# An antibody Fv against cysteine desulfurase

The target is cysteine desulfurase from Fructilactobacillus florum.

Target sequence: MQFKTEVRLPNSPMSYRLNPEIKVFTLLDLNFTKSKRGNYELQQSLGTAPGSAKEIKLKLTISNDLTTFKMAVVDSTGLQTINIFKQPADQAVQERFNFTIRQLVLRKVLTVTKLPD

Starting Fv, with heavy (H:) and light (L:) chains each numbered sequentially: VH: DVQLQESGPSLVKPSQTLSLTCSVTGDITSIGEQSWIRKFPGNRLEYMGFVLGKPIKGYNPSLKSRISITRDTSKNQYYLDLNSVTTEDTATYYCANEYSAYWGQGTLVTVSA VL: DIVLTQSPATLSVTPGNSVSLSCRASQSAYVYFHWYQQKSHESPRLLIKYTSSKISGIPSRFSGSGSGTDFTLSINSVETEDFGMYFCQQEDFIDLTFGGGTKLEIK

Every structure and outcome here is a computed prediction, and none has been confirmed by experiment.

## The heavy-chain loops and CDR-L3

How would binding shift with H:I56L and H:Y59F? Both sit in CDR-H2, where H:I56 packs against the target's M14, N98 and V112, and H:Y59 only grazes E95 and F99.

Binding is predicted to weaken, so the starting Fv remains the working design. The mutant has no reliable pose. Leucine's different branching may fit less well, but the two mutations cannot be judged separately here.

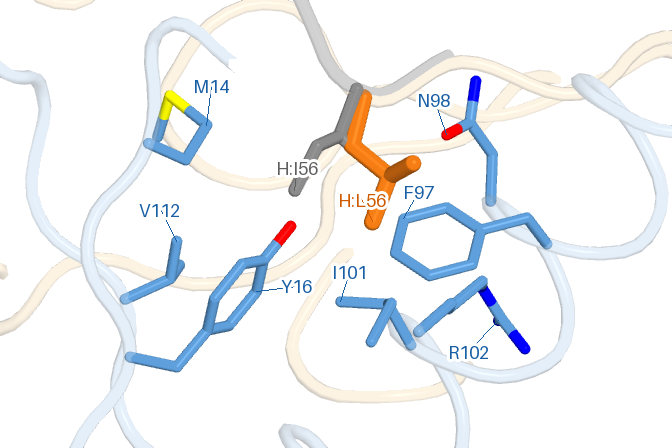
H:I56L is overlaid on the earlier pose near M14, N98 and V112, with the old side chain gray, the new one orange and target residues blue. In every panel, a dashed line is a polar contact in that particular model; the text counts only contacts that most of the models share.

Do H:K57T and L:F93Y reduce affinity? The backbone of H:K57 hydrogen-bonds to N98. In CDR-L3, L:F93 rests against L30, Q44, T100 and Q103, and its backbone hydrogen-bonds to T100.

Yes, predicted affinity decreases, and the pair is dropped. With the complex too uncertain to read, neither mutation can be singled out.

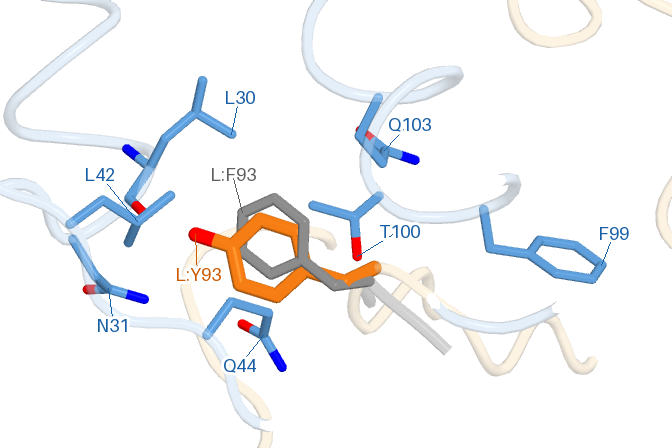
L:F93Y is overlaid on the earlier pose among L30, Q44, T100 and Q103.

After H:Y99K, does the Fv bind more or less avidly? This CDR-H3 tyrosine lies against the target's L106.

Less avidly, by prediction, so tyrosine stays. No dependable pose emerges, but lysine plausibly covers leucine less well than a ring does, and it brings positive charge near R102, R107 and K108.

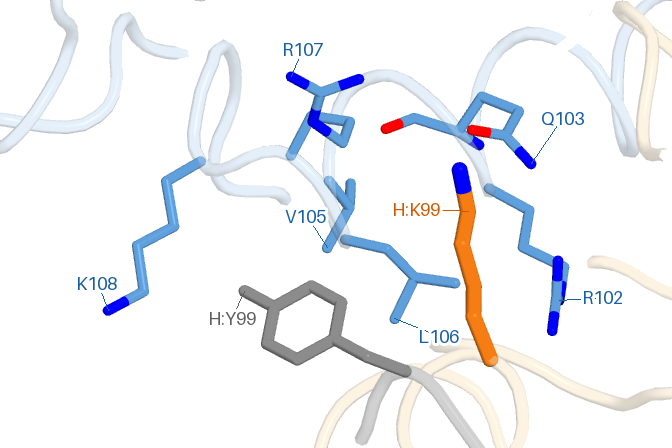
H:Y99K is placed on the earlier pose near L106, R107 and K108.

Would H:Y59F alone compromise the hold on the target? The tyrosine makes only glancing contact with E95 and F99.

Yes, the modelled hold loosens, and the mutant is discarded. Its placement is uncertain, and such faint original contacts do not explain why losing a hydroxyl matters.

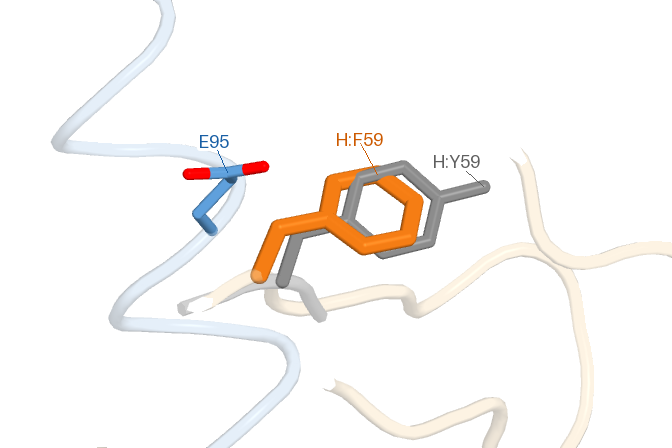
H:Y59F is overlaid on the earlier pose beside E95.

Imagine the working design with H:P55G and L:F93Y. How would its affinity compare? H:P55 packs against P13 and M14, while L:F93 sits among L30, Q44, T100 and Q103.

Predicted affinity is lower, with no trustworthy pose, and neither mutation is kept. Glycine may leave CDR-H2 too flexible and remove useful packing, though its effect is not isolated.

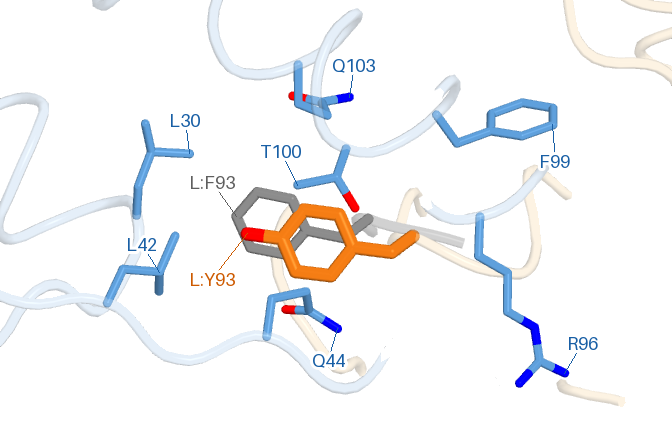
L:F93Y is placed on the earlier pose near L30, Q44 and T100.

What would H:E33W with H:Y59F do to binding? H:E33, in CDR-H1, forms a salt bridge with R102 and packs against it and L106. H:Y59 skims E95 and F99.

Binding is expected to weaken, so the pair is set aside. The pose is unresolved. Tryptophan cannot form the salt bridge, but H:Y59F is unfavorable by itself, leaving the cost of H:E33W unknown.

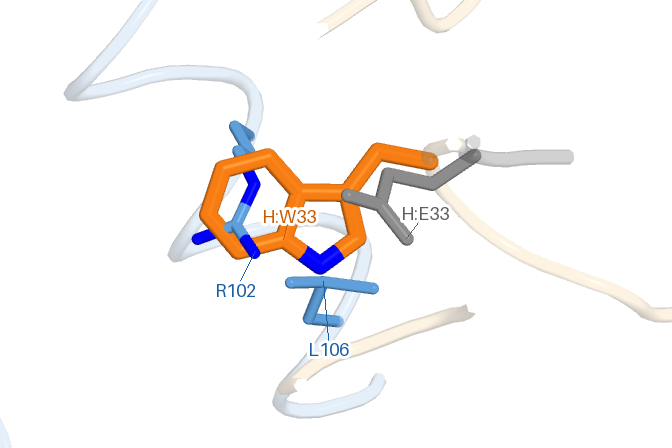
H:E33W is overlaid on the earlier pose beside R102 and L106.

Does H:F50Y reduce affinity? This CDR-H2 ring packs against N98, F99 and R102 on the target's helix.

Yes, computed affinity falls, and phenylalanine stays. No convincing pose is found; perhaps this close-packed site accommodates an added hydroxyl poorly.

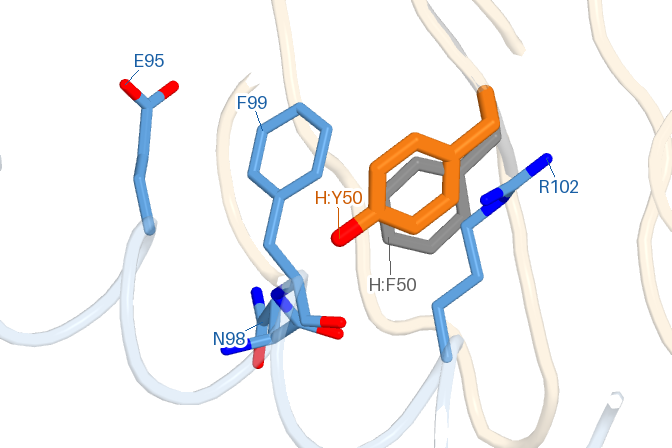
H:F50Y is placed on the earlier pose against N98, F99 and R102.

With L:D92N and L:I94F, does the Fv bind more or less avidly? In CDR-L3, L:D92 just brushes Q103, and L:I94 packs against R96.

Far more avidly, the prediction says, and this mutant becomes the working design. L:F94 packs against both S45 and R96, while L:N92 makes no lasting target contact. Elsewhere, H:Y99 gains contact with R107 and H:P55 loses P13. The larger ring may fill the space better, but removing the aspartate's charge could also help, so the credit belongs to the pair.

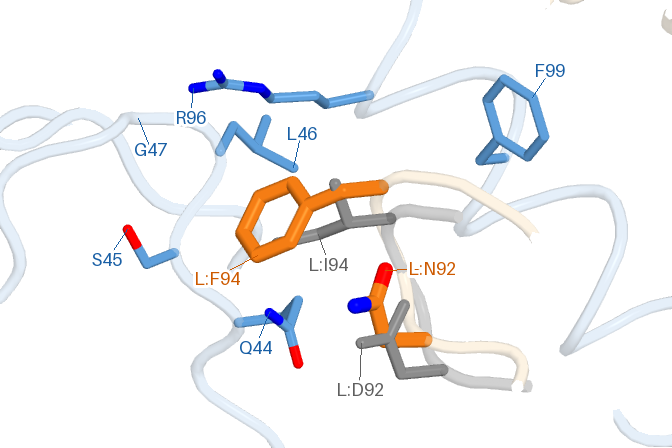
L:I94F and L:D92N are shown with Q44, S45, R96 and F99.

## CDR-H2 and CDR-L1

Would H:L52Y and L:Y32W compromise the hold? H:L52 packs against I101, R102 and V105. L:Y32, in CDR-L1, lies against L30 and hydrogen-bonds to N31.

Yes, the predicted hold is much weaker, and both are dropped. The mutant cannot be placed reliably. Both side chains grow, so crowding at either site is plausible.

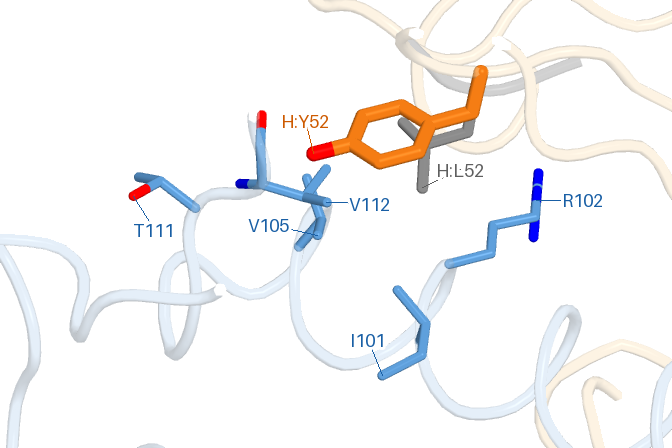
H:L52Y is overlaid on the earlier pose near I101, R102 and V105.

Suppose the working design takes on H:G58P and L:Y32G. How would its affinity compare? H:G58 hardly meets E95 and F99, while L:Y32 contacts L30 and N31.

Predicted affinity is far lower, and the working design stands. There is no clear pose to inspect. Proline restricts a backbone and glycine frees it, so either loop could lose its shape.

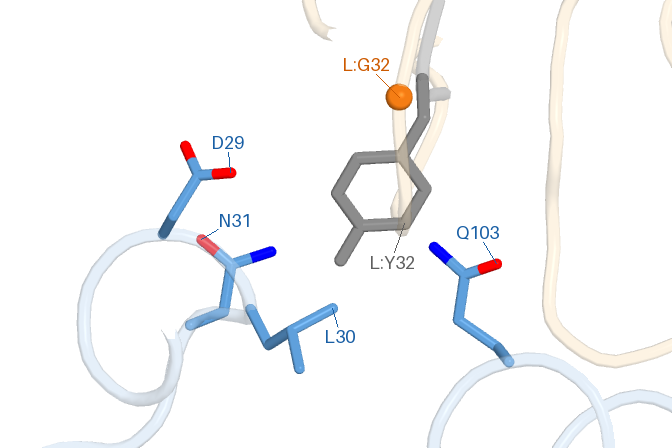
L:Y32G is placed on the earlier pose near D29, L30 and N31.

How would binding shift with H:F50R and L:Y32P? The heavy-chain ring covers N98, F99 and R102, and the light-chain tyrosine meets L30 and N31.

Binding is predicted to weaken greatly, so neither is carried forward. The pose is again uncertain. Arginine could repel R102 and proline could distort CDR-L1, but their shares are unknown.

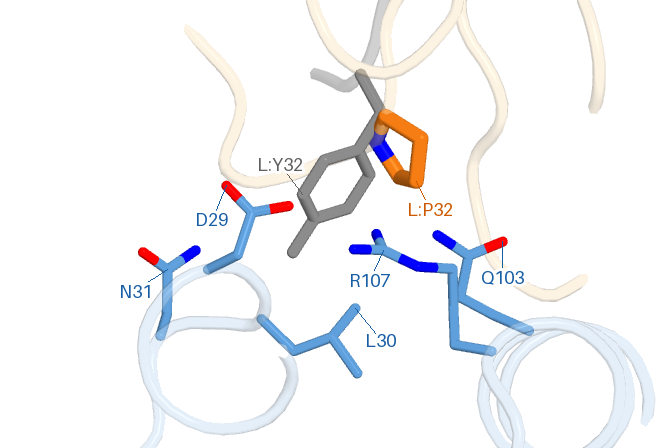
L:Y32P is overlaid on the earlier pose near L30, N31 and Q103.

Does H:K54E reduce affinity? This CDR-H2 lysine lies against K114, on a target strand.

No, predicted affinity increases, and H:E54 joins the working design. It forms a salt bridge with K114, and neighboring H:P55 regains contact with P13. Turning like-charge repulsion into attraction is the likely reason.

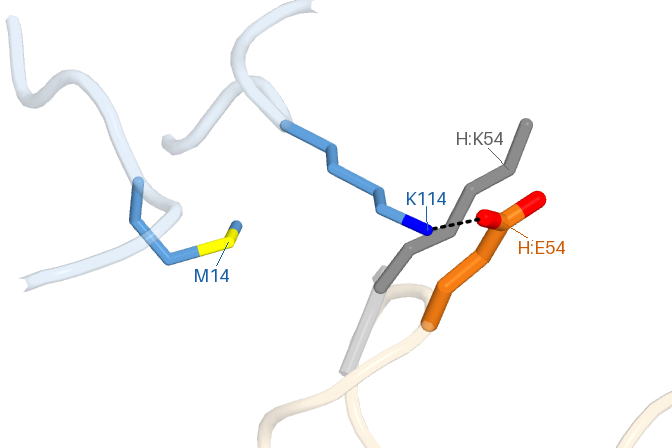
H:K54E is shown beside M14 and K114.

After L:Y32S, does the Fv bind more or less avidly? In the current working design, the tyrosine packs against L30 and Q103.

More avidly, as modelled, so serine is kept. L:S32 hydrogen-bonds to Q103, L:V31 now packs against L30 and Q103, and framework residue H:Y47 picks up contact with F99. A small polar side chain may let the loop settle closer while supplying a bond that the glycine and proline side chains cannot.

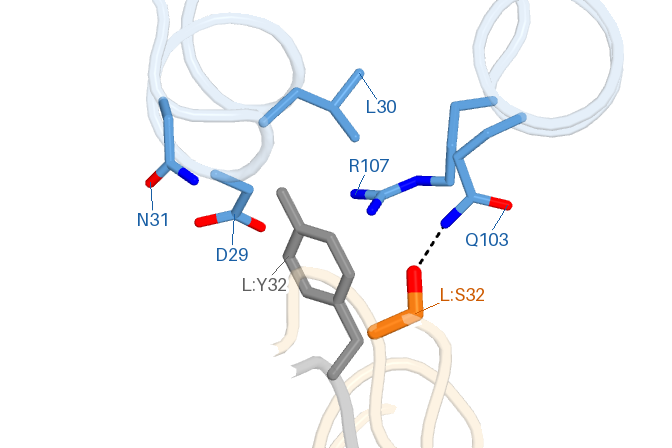
L:Y32S is shown with L30, N31 and Q103.

## The surface around L30 and the helix carrying R102

Would L:F93Y alone compromise the hold? The phenylalanine still packs against L30, Q44, T100 and Q103.

Probably not: the predicted hold is about the same, and the working design keeps phenylalanine. Tyrosine preserves those contacts and adds a hydrogen bond to the L30 backbone, which may only repay the cost of taking its hydroxyl out of water. This hints that H:K57T and H:P55G drove the earlier losses, although those mutants had a different background.

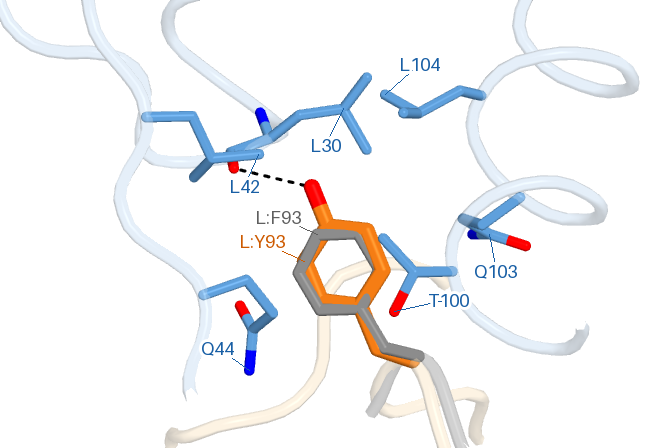
L:F93Y is shown among L30, Q44, T100 and Q103.

Picture the working design with H:E54M and L:V31W. How would its affinity compare? H:E54 forms the salt bridge with K114, and L:V31 packs against L30 and Q103.

Computed affinity is lower, and the pair is dropped. H:M54 only grazes M14 and K114, while L:W31 keeps L30 but loses Q103. H:Y47 also loses F99, and L:F93 loses L30. The missing salt bridge and the bulky indole could both contribute.

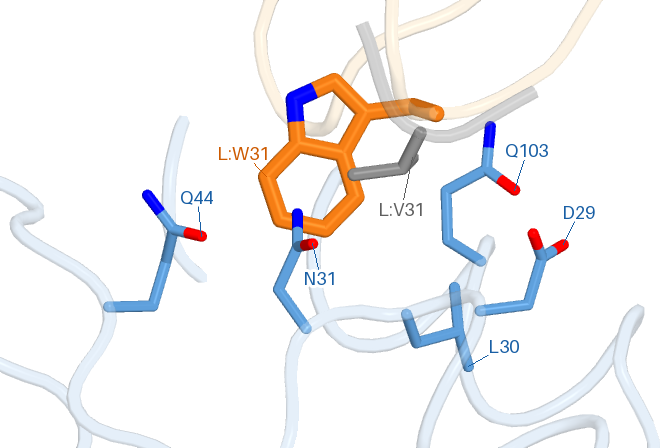
L:V31W is shown near L30, Q44 and Q103.

How would binding shift if this working design took on H:F50Y? The ring still packs against N98, F99 and R102.

Binding is predicted to weaken sharply, so phenylalanine stays. Tyrosine hydrogen-bonds to the backbone of N98 and F99 and packs against F99 and R102, and L:F93 gains contact with F99. However, H:Y47 loses F99, H:I56 loses M14, and H:Y59 loses a backbone hydrogen bond to E95. Making room for the hydroxyl seems to disturb more than its bonds repay, which fits the earlier result for this mutation.

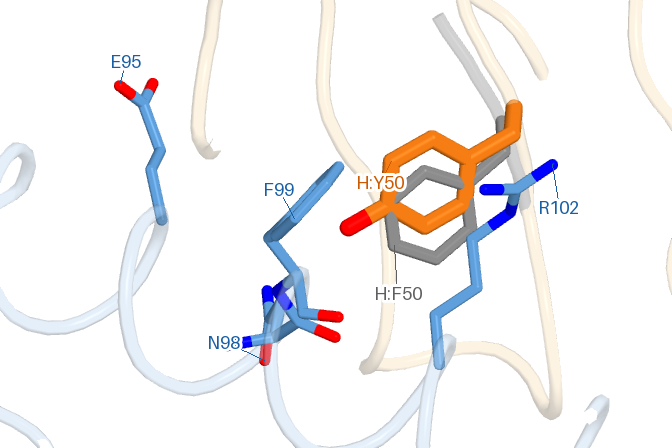
H:F50Y is shown with E95, N98, F99 and R102.

Does H:L52V reduce affinity? The leucine now packs against R102 and V105.

Yes, predicted affinity drops steeply, and leucine is retained. Valine touches the same residues, and H:I56 gains Y16 and I101. Yet H:Y47 loses F99, and the hydrogen bonds from H:Y59 to E95 and from L:S32 to Q103 disappear. The shorter, branched side chain may shift how the whole Fv sits on the helix.

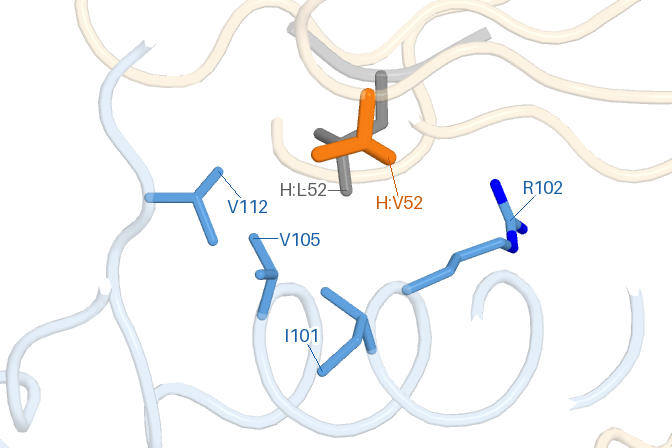
H:L52V is shown near I101, R102 and V105.

## What this target wants from a binder

The best design carries H:K54E, L:Y32S, L:D92N and L:I94F. It has a confidently modelled interface and is predicted to bind far better than the starting Fv.

Final sequence: VH: DVQLQESGPSLVKPSQTLSLTCSVTGDITSIGEQSWIRKFPGNRLEYMGFVLGEPIKGYNPSLKSRISITRDTSKNQYYLDLNSVTTEDTATYYCANEYSAYWGQGTLVTVSA VL: DIVLTQSPATLSVTPGNSVSLSCRASQSAYVSFHWYQQKSHESPRLLIKYTSSKISGIPSRFSGSGSGTDFTLSINSVETEDFGMYFCQQENFFDLTFGGGTKLEIK

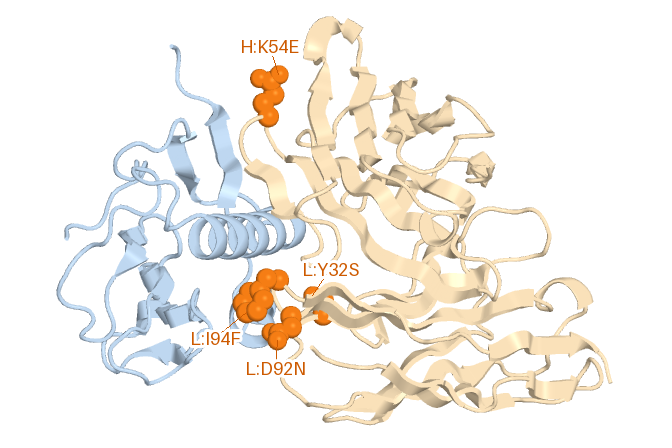
The final complex shows the target in pale blue and the binder in pale orange, with side chains that differ from the start as orange spheres.

The predictions favor close packing along the target helix from E95 to R107. H:F50 and H:L52 suit phenylalanine and leucine, while H:Y47, L:F94 and L:L96 help surround F99. Tyrosine at H:99 covers L106, and L:Y50 meets R107. Alongside the helix, H:P55 and H:I56 pack against M14, and an aromatic ring at L:93 spans L30, Q44, T100 and Q103. Phenylalanine at L:94 is favored together with asparagine at L:92.

The favored design also answers positive target residues with acids: H:E33 and L:E91 pair with R102, and H:E54 with K114. Near Q103, small side chains suit CDR-L1, with serine at L:32 hydrogen-bonding and valine at L:31 packing.

The predictions argue against lysine at H:54 or H:99, tyrosine at H:50, valine at H:52 and phenylalanine at H:59. Tryptophan, glycine or proline in CDR-L1 also looks risky, though each appears only alongside another mutation. An extra hydrogen bond is not enough by itself, and seems to help only when the surrounding packing survives.